# Redesigning a minibinder against GreA

The target was transcription elongation factor GreA from Planctomycetota.

Target sequence: MFLSQRLTMEMITQTDKTRLEAQLSECLKFRPVIAGRIAEARAQGDLKENADYHAAREDQAMNEAKVRDLEAKLARVQVAGEIDVPQDMVFLGAIVVLQDVKTSRTEKYRLVGQLSDDSADDHIEVTGSSPIGVALMKARIGETVRVDLPKGERRFLIVKIEG

Starting binder: GDSEEDDARLEALLREADRLRREIREAVIRFGQLAKAYARWYGKDRKKARELYYQARRTFYRIFDLRRRLREAAEQIRELLR

Here is the predicted structure of the unmutated complex.
């Protein structure tokens, strides 16, 4: 057995961990519902109940696979510690409110090292290596950052940084 | 120019993402309510419990479809900002 598996922990934000835990909670809530349905379908013993039984067994297999996947992922993650950075500076993991200078629309983005499999409730993830991520890194509130895109330049005002 | 078309598409995608997020929140709440209702009627009214099971099941799988669609919208938004 190799100790290197302990060294492969994935660092995530508290928000990401909470999201994974909420998804796991959904699956765990479905577990007793499925178990109850299996028991009720078995008790009836007719052709219609056989179809209900097989559907519930398929639901059980899928839900248990999801539980295993989510529990395994949660076992490999750690919440990133607080980093001492200026509060007006964009950093990896920050949620920033950007205003598109041209359209005046504001939107929340989170600067990440790697995109998650799931979408967040109120922000859009962008990677630190993307043009917008590179432009945002270490920028400060009140700055207008320029993002050079193949179809033209876009400029965003940094309105707010949320932790 | 073509930047106006990109702005309009970005706006549409952001609105769709907002709509999908609201639908997910509502579906998650409804699923929890249906799971509780199933537990209440289990063993007491077999027909009612069966109806609640399929409502809960449909809602559970709809959440996964909504999350897939949100992820796809987010990918398209990132493409416009790439």
């Amino acid at each position: 057995m190799f100790l290197s598996q302990r060294l492969t922990m994935e660092m995530i934000t508290q928000t990401d961990k909470t999201r994974l835990e909420a998804q796991l909670s959904e699956c765990l809530k479905f577990r007793p519902v499925i178990a109850g349905r299996i028991a009720e379908a078995r008790a009836q013993g007719d052709l219609k109940e056989n179809a209900d039984y097989h559907a519930a067994r398929e639901d059980q297999a899928m839900n248990e696979a999801k539980v295993r996947d989510l529990e395994a992922k949660l076992a490999r993650v750690q919440v990133a510690g607080e980093i001492d950075v200026p509060q007006d500076m964009v950093f990896l993991g920050a949620i920033v409110v950007l205003q598109d200078v041209k359209t005046s629309r504001t939107e929340k983005y989170r600067l990440v090292g790697q995109l998650s499999d799931d979408s967040a409730d109120d922000h859009i993830e962008v990677t630190g290596s993307s043009p917008i991520g590179v432009a945002l890194m270490k920028a400060r509130i009140g700055e207008t950052v320029r993002v050079d895109l193949p179809k033209g330049e876009r400029r965003f005002l940094i309105v707010k940084i949320e932790g | 120019g073509d930047s106006e078309e990109d702005d309009a598409r970005l706006e549409a995608l952001l609105r769709e993402a907002d709509r999908l997020r609201r639908e997910i929140r509502e579906a998650v709440i409804r699923f929890g309510q249906l799971a509780k209702a199933y537990a209440r009627w289990y063993g007491k009214d077999r027909k009612k419990a069966r109806e609640l099971y399929y409502q809960a099941r449909r809602t559970f799988y709809r959440i996964f479809d909504l999350r897939r669609r949100l992820r796809e919208a987010a990918e398209q938004i990132r493409e416009l900002l790439r």

Every structure and binding outcome here was predicted, not measured.

1. With aspartate 7 to asparagine, arginine 15 to alanine, alanine 49 to phenylalanine and phenylalanine 64 to asparagine, the binder was expected to bind less tightly. On its first helix, Asp7 had formed salt bridges with target Lys102 and Arg154, whereas neutral asparagine managed only a hydrogen bond to Arg154. Position 64, on the second helix, lost its packing against target Lys66. Either loss could have mattered, and the starting design remained the parent sequence.

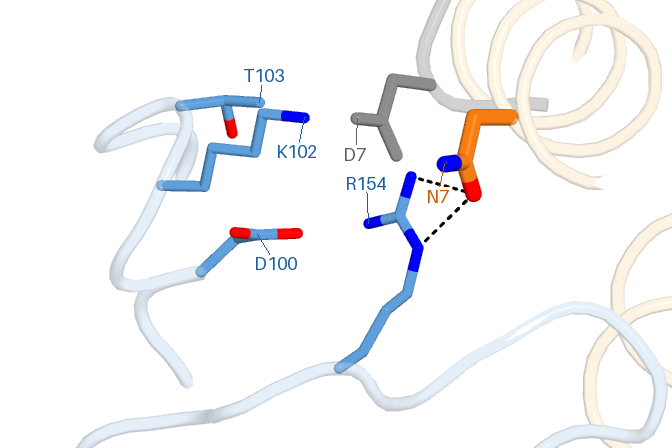
Aspartate 7 to asparagine near target Lys102 and Arg154, with the old side chain gray, the new one orange and target residues blue. Dashes in these pictures mark polar contacts in a single prediction; a bond that most other predictions lack is treated as absent in the text.

2. When leucine 10 to phenylalanine, tyrosine 42 to phenylalanine, arginine 50 to tyrosine and phenylalanine 60 to valine were introduced, the predicted verdict was essentially no change. Phe10 settled against target Arg154, but the smaller Val60 gave up target Glu26 and Cys27, and position 50 traded its salt bridge with target Asp52 for a hydrogen bond. Gains and losses may have balanced, and nothing was kept.

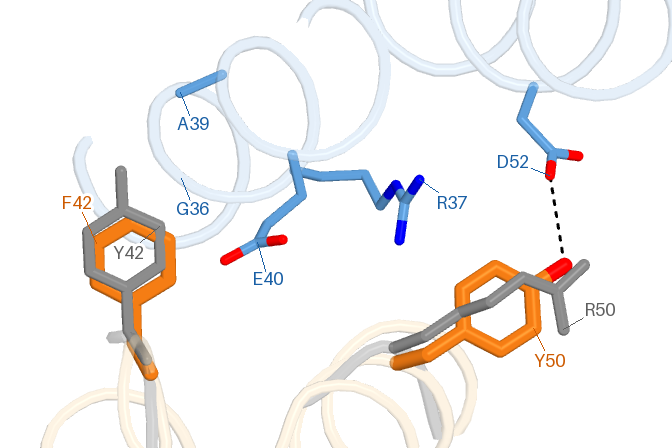
Arginine 50 to tyrosine and tyrosine 42 to phenylalanine, with target Arg37, Glu40 and Asp52.

3. Changing arginine 50 to leucine, phenylalanine 60 to lysine, leucine 80 to tyrosine and arginine 82 to leucine left predicted binding about the same. Leu50 lost the salt bridge to target Asp52 but also removed a positive charge beside target Arg37. Lys60 paired with target Glu26, and Tyr80 reached target Lys151. The parent sequence stayed.

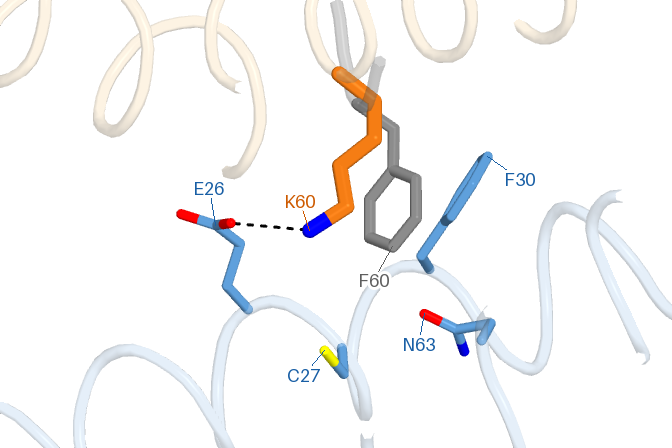
Phenylalanine 60 to lysine, with target Glu26, Cys27 and Phe30.

4. For the variant with leucine 10 to methionine, tyrosine 38 to histidine, tyrosine 42 to phenylalanine and arginine 82 to glutamine, predicted binding strength seemed higher than for the parent sequence. His38, on the first helix, still rested against target Val33 but shed tyrosine's hydrogen bonds, while Phe42 in the loop stayed against target Gly36 and Glu40. Elsewhere, binder Phe31, Tyr53 and Leu70 gained packing with target Glu26, Ala56 and Asp121, respectively. The smaller histidine may have let the helices seat better, though no substitution was tested alone. This variant became the parent sequence.

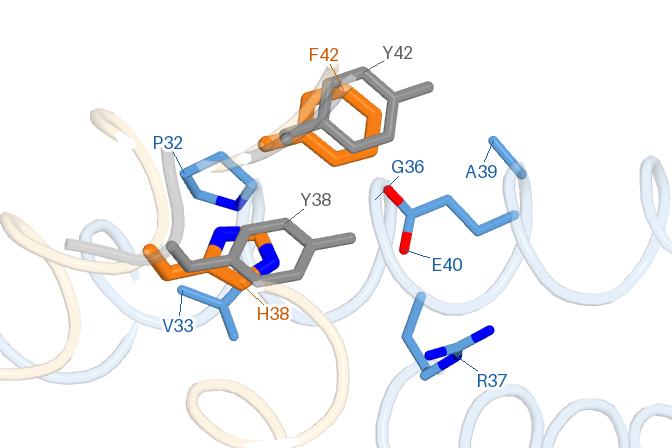
Tyrosine 38 to histidine and tyrosine 42 to phenylalanine, with target Val33, Gly36 and Glu40.

5. With methionine 10 to leucine, histidine 38 to tyrosine, phenylalanine 42 to arginine and tyrosine 54 to arginine, the binder was expected to hold less tightly. Tyr54, on the second helix, had hydrogen-bonded to target Asp52. Arginine lost that bond and sat near target Lys48, where like charges plausibly repelled. The variant was dropped.

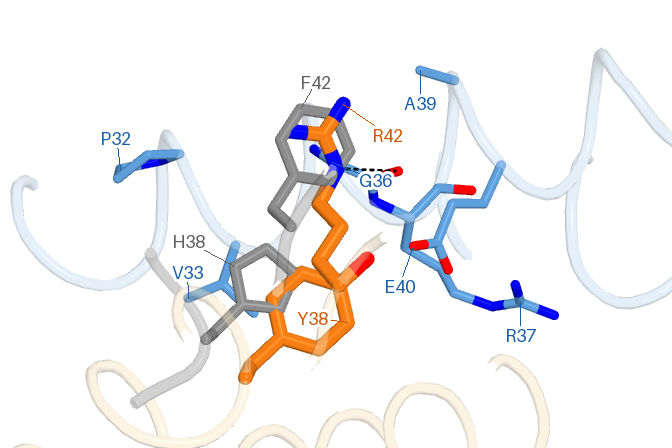
Histidine 38 to tyrosine and phenylalanine 42 to arginine, with target Val33, Gly36 and Glu40.

6. When valine 28 to isoleucine, histidine 38 to tyrosine, tyrosine 54 to aspartate and phenylalanine 64 to glutamine were introduced, the computed verdict was severe impairment. The binder could not be placed reliably, so its new contacts were unknown. Putting an acid where Tyr54 had met target Asp52 was one possible cause.

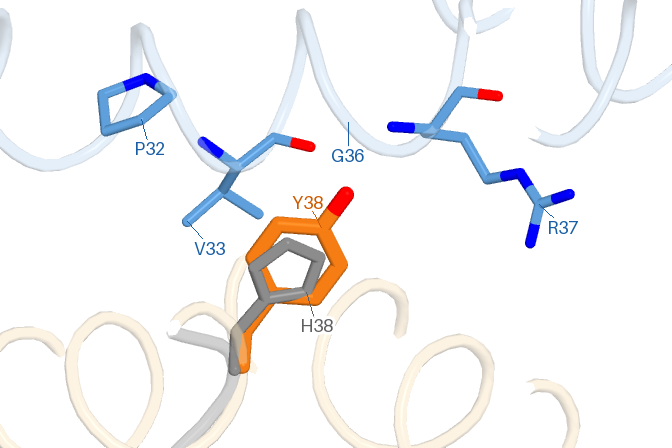
Histidine 38 to tyrosine, overlaid on the parent's pose, with target Val33, Gly36 and Arg37.

7. Changing valine 28 to isoleucine, phenylalanine 31 to leucine, histidine 38 to tyrosine and phenylalanine 42 to histidine compromised predicted binding. The ring of Phe31 had lain against target Glu26, Lys29 and Phe30, a patch that leucine only grazed. That loss may have outweighed new hydrogen bonds from Tyr38 to the target backbone and from His42 to target Glu40.

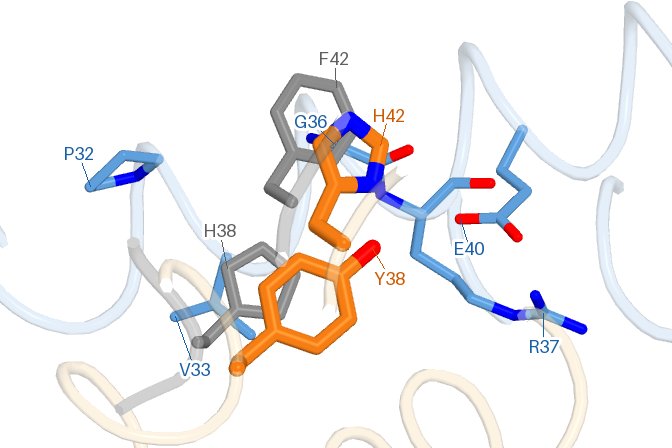
Histidine 38 to tyrosine and phenylalanine 42 to histidine, with target Gly36, Arg37 and Glu40.

8. For the variant with leucine 14 to alanine, arginine 21 to proline, arginine 67 to leucine and leucine 70 to valine, modelled binding strength seemed far lower than for the parent sequence. No trustworthy complex emerged. In the parent, Arg21 had paired with target Glu107, and Arg67 with target Glu26 and Asp121. Removing those charges probably hurt, and proline may have disrupted the first helix.

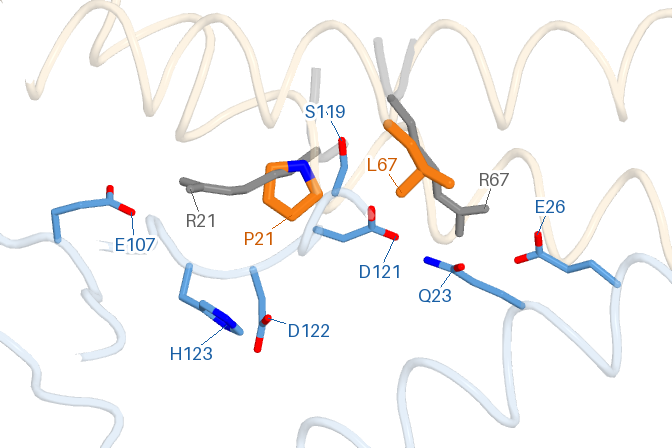
Arginine 67 to leucine and arginine 21 to proline, overlaid on the parent's pose, with target Glu26, Glu107 and Asp121.

9. With leucine 14 to tyrosine, histidine 38 to valine, phenylalanine 42 to tyrosine and arginine 50 to asparagine, weaker binding was expected. Tyr14 gained a hydrogen bond to target Tyr109, and Tyr42 bonded to the target backbone. However, target Asp52 lost its salt bridge with binder position 50 and its packing with binder Tyr54, perhaps offsetting those gains.

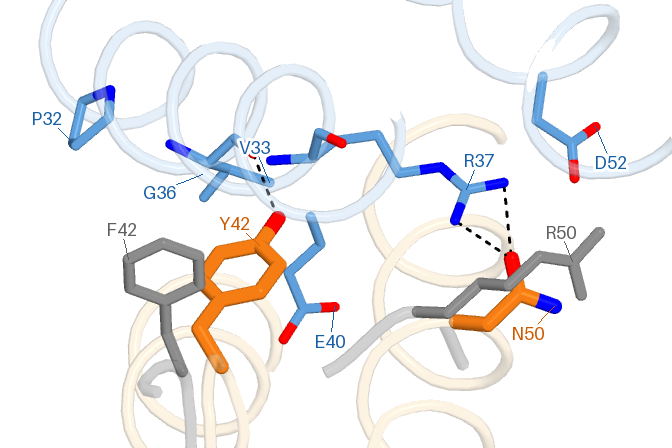
Phenylalanine 42 to tyrosine and arginine 50 to asparagine, with target Val33, Arg37 and Asp52.

10. When alanine 17 to valine, alanine 49 to serine, tyrosine 54 to histidine and arginine 62 to glycine were introduced, the predicted verdict was improvement. Ala49 had merely brushed target Glu40, whereas serine's hydroxyl hydrogen-bonded to it. His54 preserved the hydrogen bond to target Asp52 with a smaller ring. Positions 17 and 62 made no lasting target contact, so Ser49 offered a plausible but unproven explanation. This variant became the parent sequence.

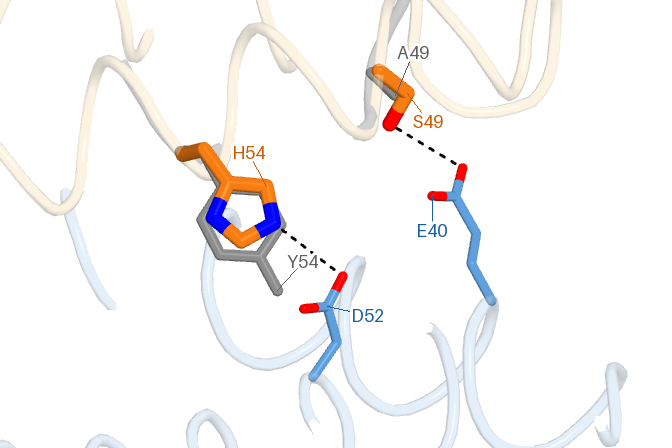
Tyrosine 54 to histidine and alanine 49 to serine, with target Glu40 and Asp52.

11. Changing glutamate 4 to valine, leucine 14 to glutamate, arginine 71 to tyrosine and isoleucine 77 to valine compromised modelled binding. Glu14 formed a salt bridge with target Arg105 but lost leucine's backbone hydrogen bond to it and its packing against target Glu107. Tyr71 and Val77 both broadened their contacts, so the structure explained the decline only partly.

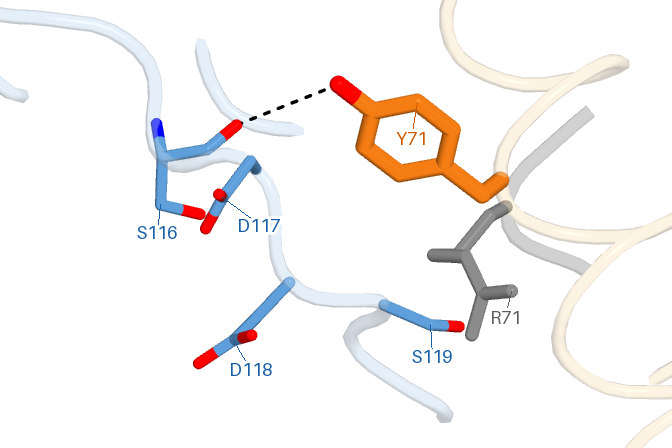
Arginine 71 to tyrosine, with target Asp117, Asp118 and Ser119.

12. For the variant with leucine 14 to phenylalanine, histidine 38 to tyrosine, serine 49 to alanine and glutamine 82 to arginine, computed binding strength seemed lower than for the parent sequence. Phe14 reached target Ile124 but lost the backbone bond to target Arg105. Tyr38 replaced Ser49 as the hydrogen-bond partner of target Glu40, and binder His54 let go of target Asp52, apparently a poor exchange overall.

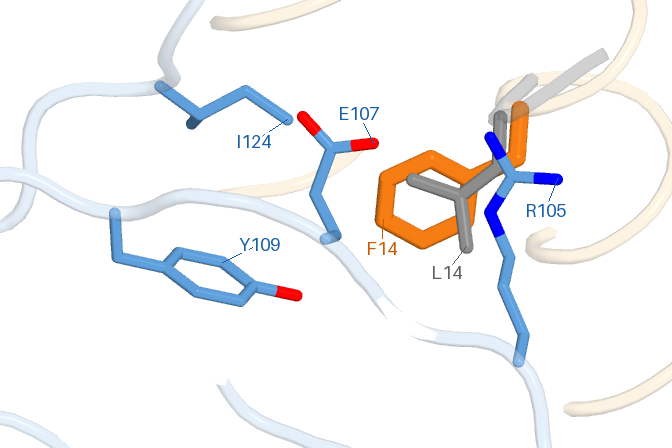
Leucine 14 to phenylalanine, with target Arg105, Glu107 and Ile124.

13. With histidine 38 to methionine, arginine 50 to tyrosine, phenylalanine 60 to methionine and glutamine 82 to proline, the binder was expected to bind much less tightly. Both methionines maintained the earlier packing. Target Asp52 gained a hydrogen bond from binder Tyr50 but lost the Arg50 salt bridge and the His54 bond. Since variant 2 had tolerated Tyr50, these contacts did not fully explain so large a drop.

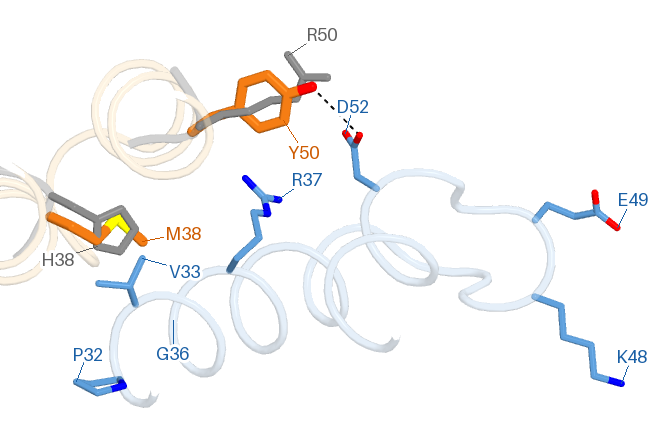
Arginine 50 to tyrosine and histidine 38 to methionine, with target Val33, Arg37 and Asp52.

14. When serine 49 to phenylalanine, arginine 50 to methionine, tyrosine 53 to leucine and arginine 78 to alanine were introduced, the predicted verdict was severe impairment. These second-helix positions lost their polar bonds to target Glu40, Asp52, Asp59 and the Glu125 backbone, respectively. Hydrophobic side chains probably could not compensate on such a charged surface.

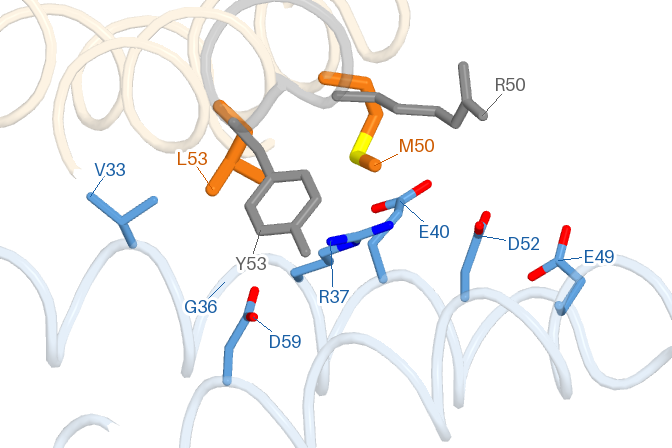
Tyrosine 53 to leucine and arginine 50 to methionine, with target Glu40, Asp52 and Asp59.

15. Changing aspartate 7 to asparagine, arginine 15 to lysine, phenylalanine 31 to isoleucine and histidine 38 to leucine greatly compromised predicted binding. Asn7 again forfeited the salt bridges to target Lys102 and Arg154, while Ile31 and Leu38 only skimmed target Phe30 and Val33, respectively. The first helix thus appeared to loosen at both ends.

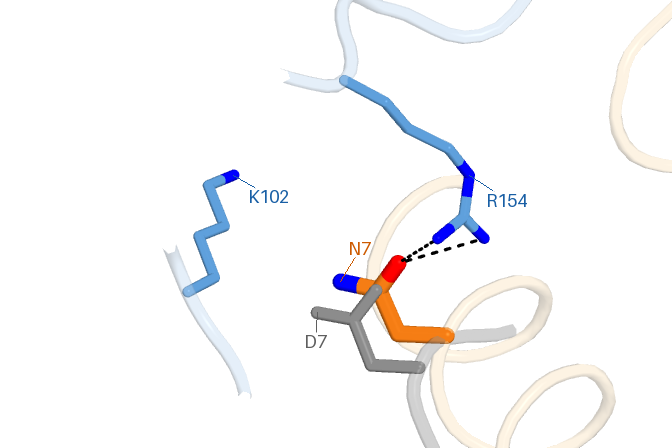
Aspartate 7 to asparagine, with target Lys102 and Arg154.

The best design was variant 10, which also carried the substitutions of variant 4. It was predicted to bind far better than the starting binder, with a confidently modelled interface.

Final binder: GDSEEDDARMEALLREVDRLRREIREAVIRFGQLAKAHARWFGKDRKKSRELYHQARRTFYGIFDLRRRLREAAEQIRELLQ

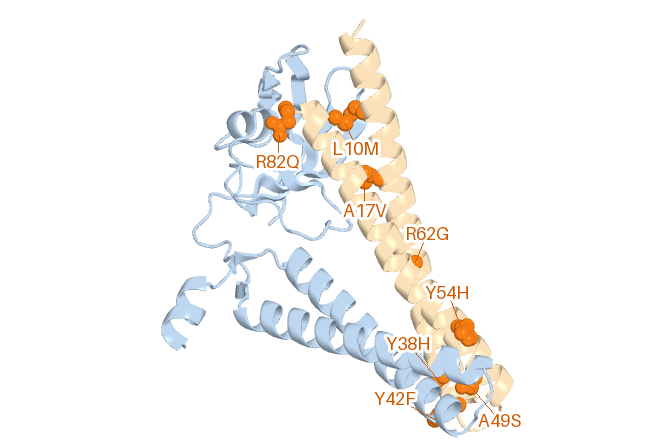
The final complex, with the target pale blue, the binder pale orange and side chains that differ from the start as orange spheres.

The predictions favored a binder that matched GreA's charges patch by patch. Acidic Asp6, Asp7 and Asp18 faced target Lys151, Lys102, Arg154 and Arg105, while binder arginines 21, 50, 57 and 67 paired with target Glu107, Asp52, Asp59 and Glu26, respectively. The binder's aromatic Phe31, Phe60 and Tyr61 gathered around target Phe30, and its aliphatic Leu14, Ile77 and Leu81 lay against the target's strands. Near the binder's loop, the preferred combination was His38 against target Val33, Phe42 against target Gly36, and hydrogen-bond donors at 49, 53 and 54 for target Glu40, Asp59 and Asp52.

The predictions disfavored variants that neutralized binder Asp7, removed the ring at 31, replaced Leu14 or His38, put arginine or aspartate at 54, placed proline in the first helix or stripped polar groups from the second. Positions 50 and 60 tolerated change in some combinations. Because substitutions always came in groups, each of these preferences remained an inference.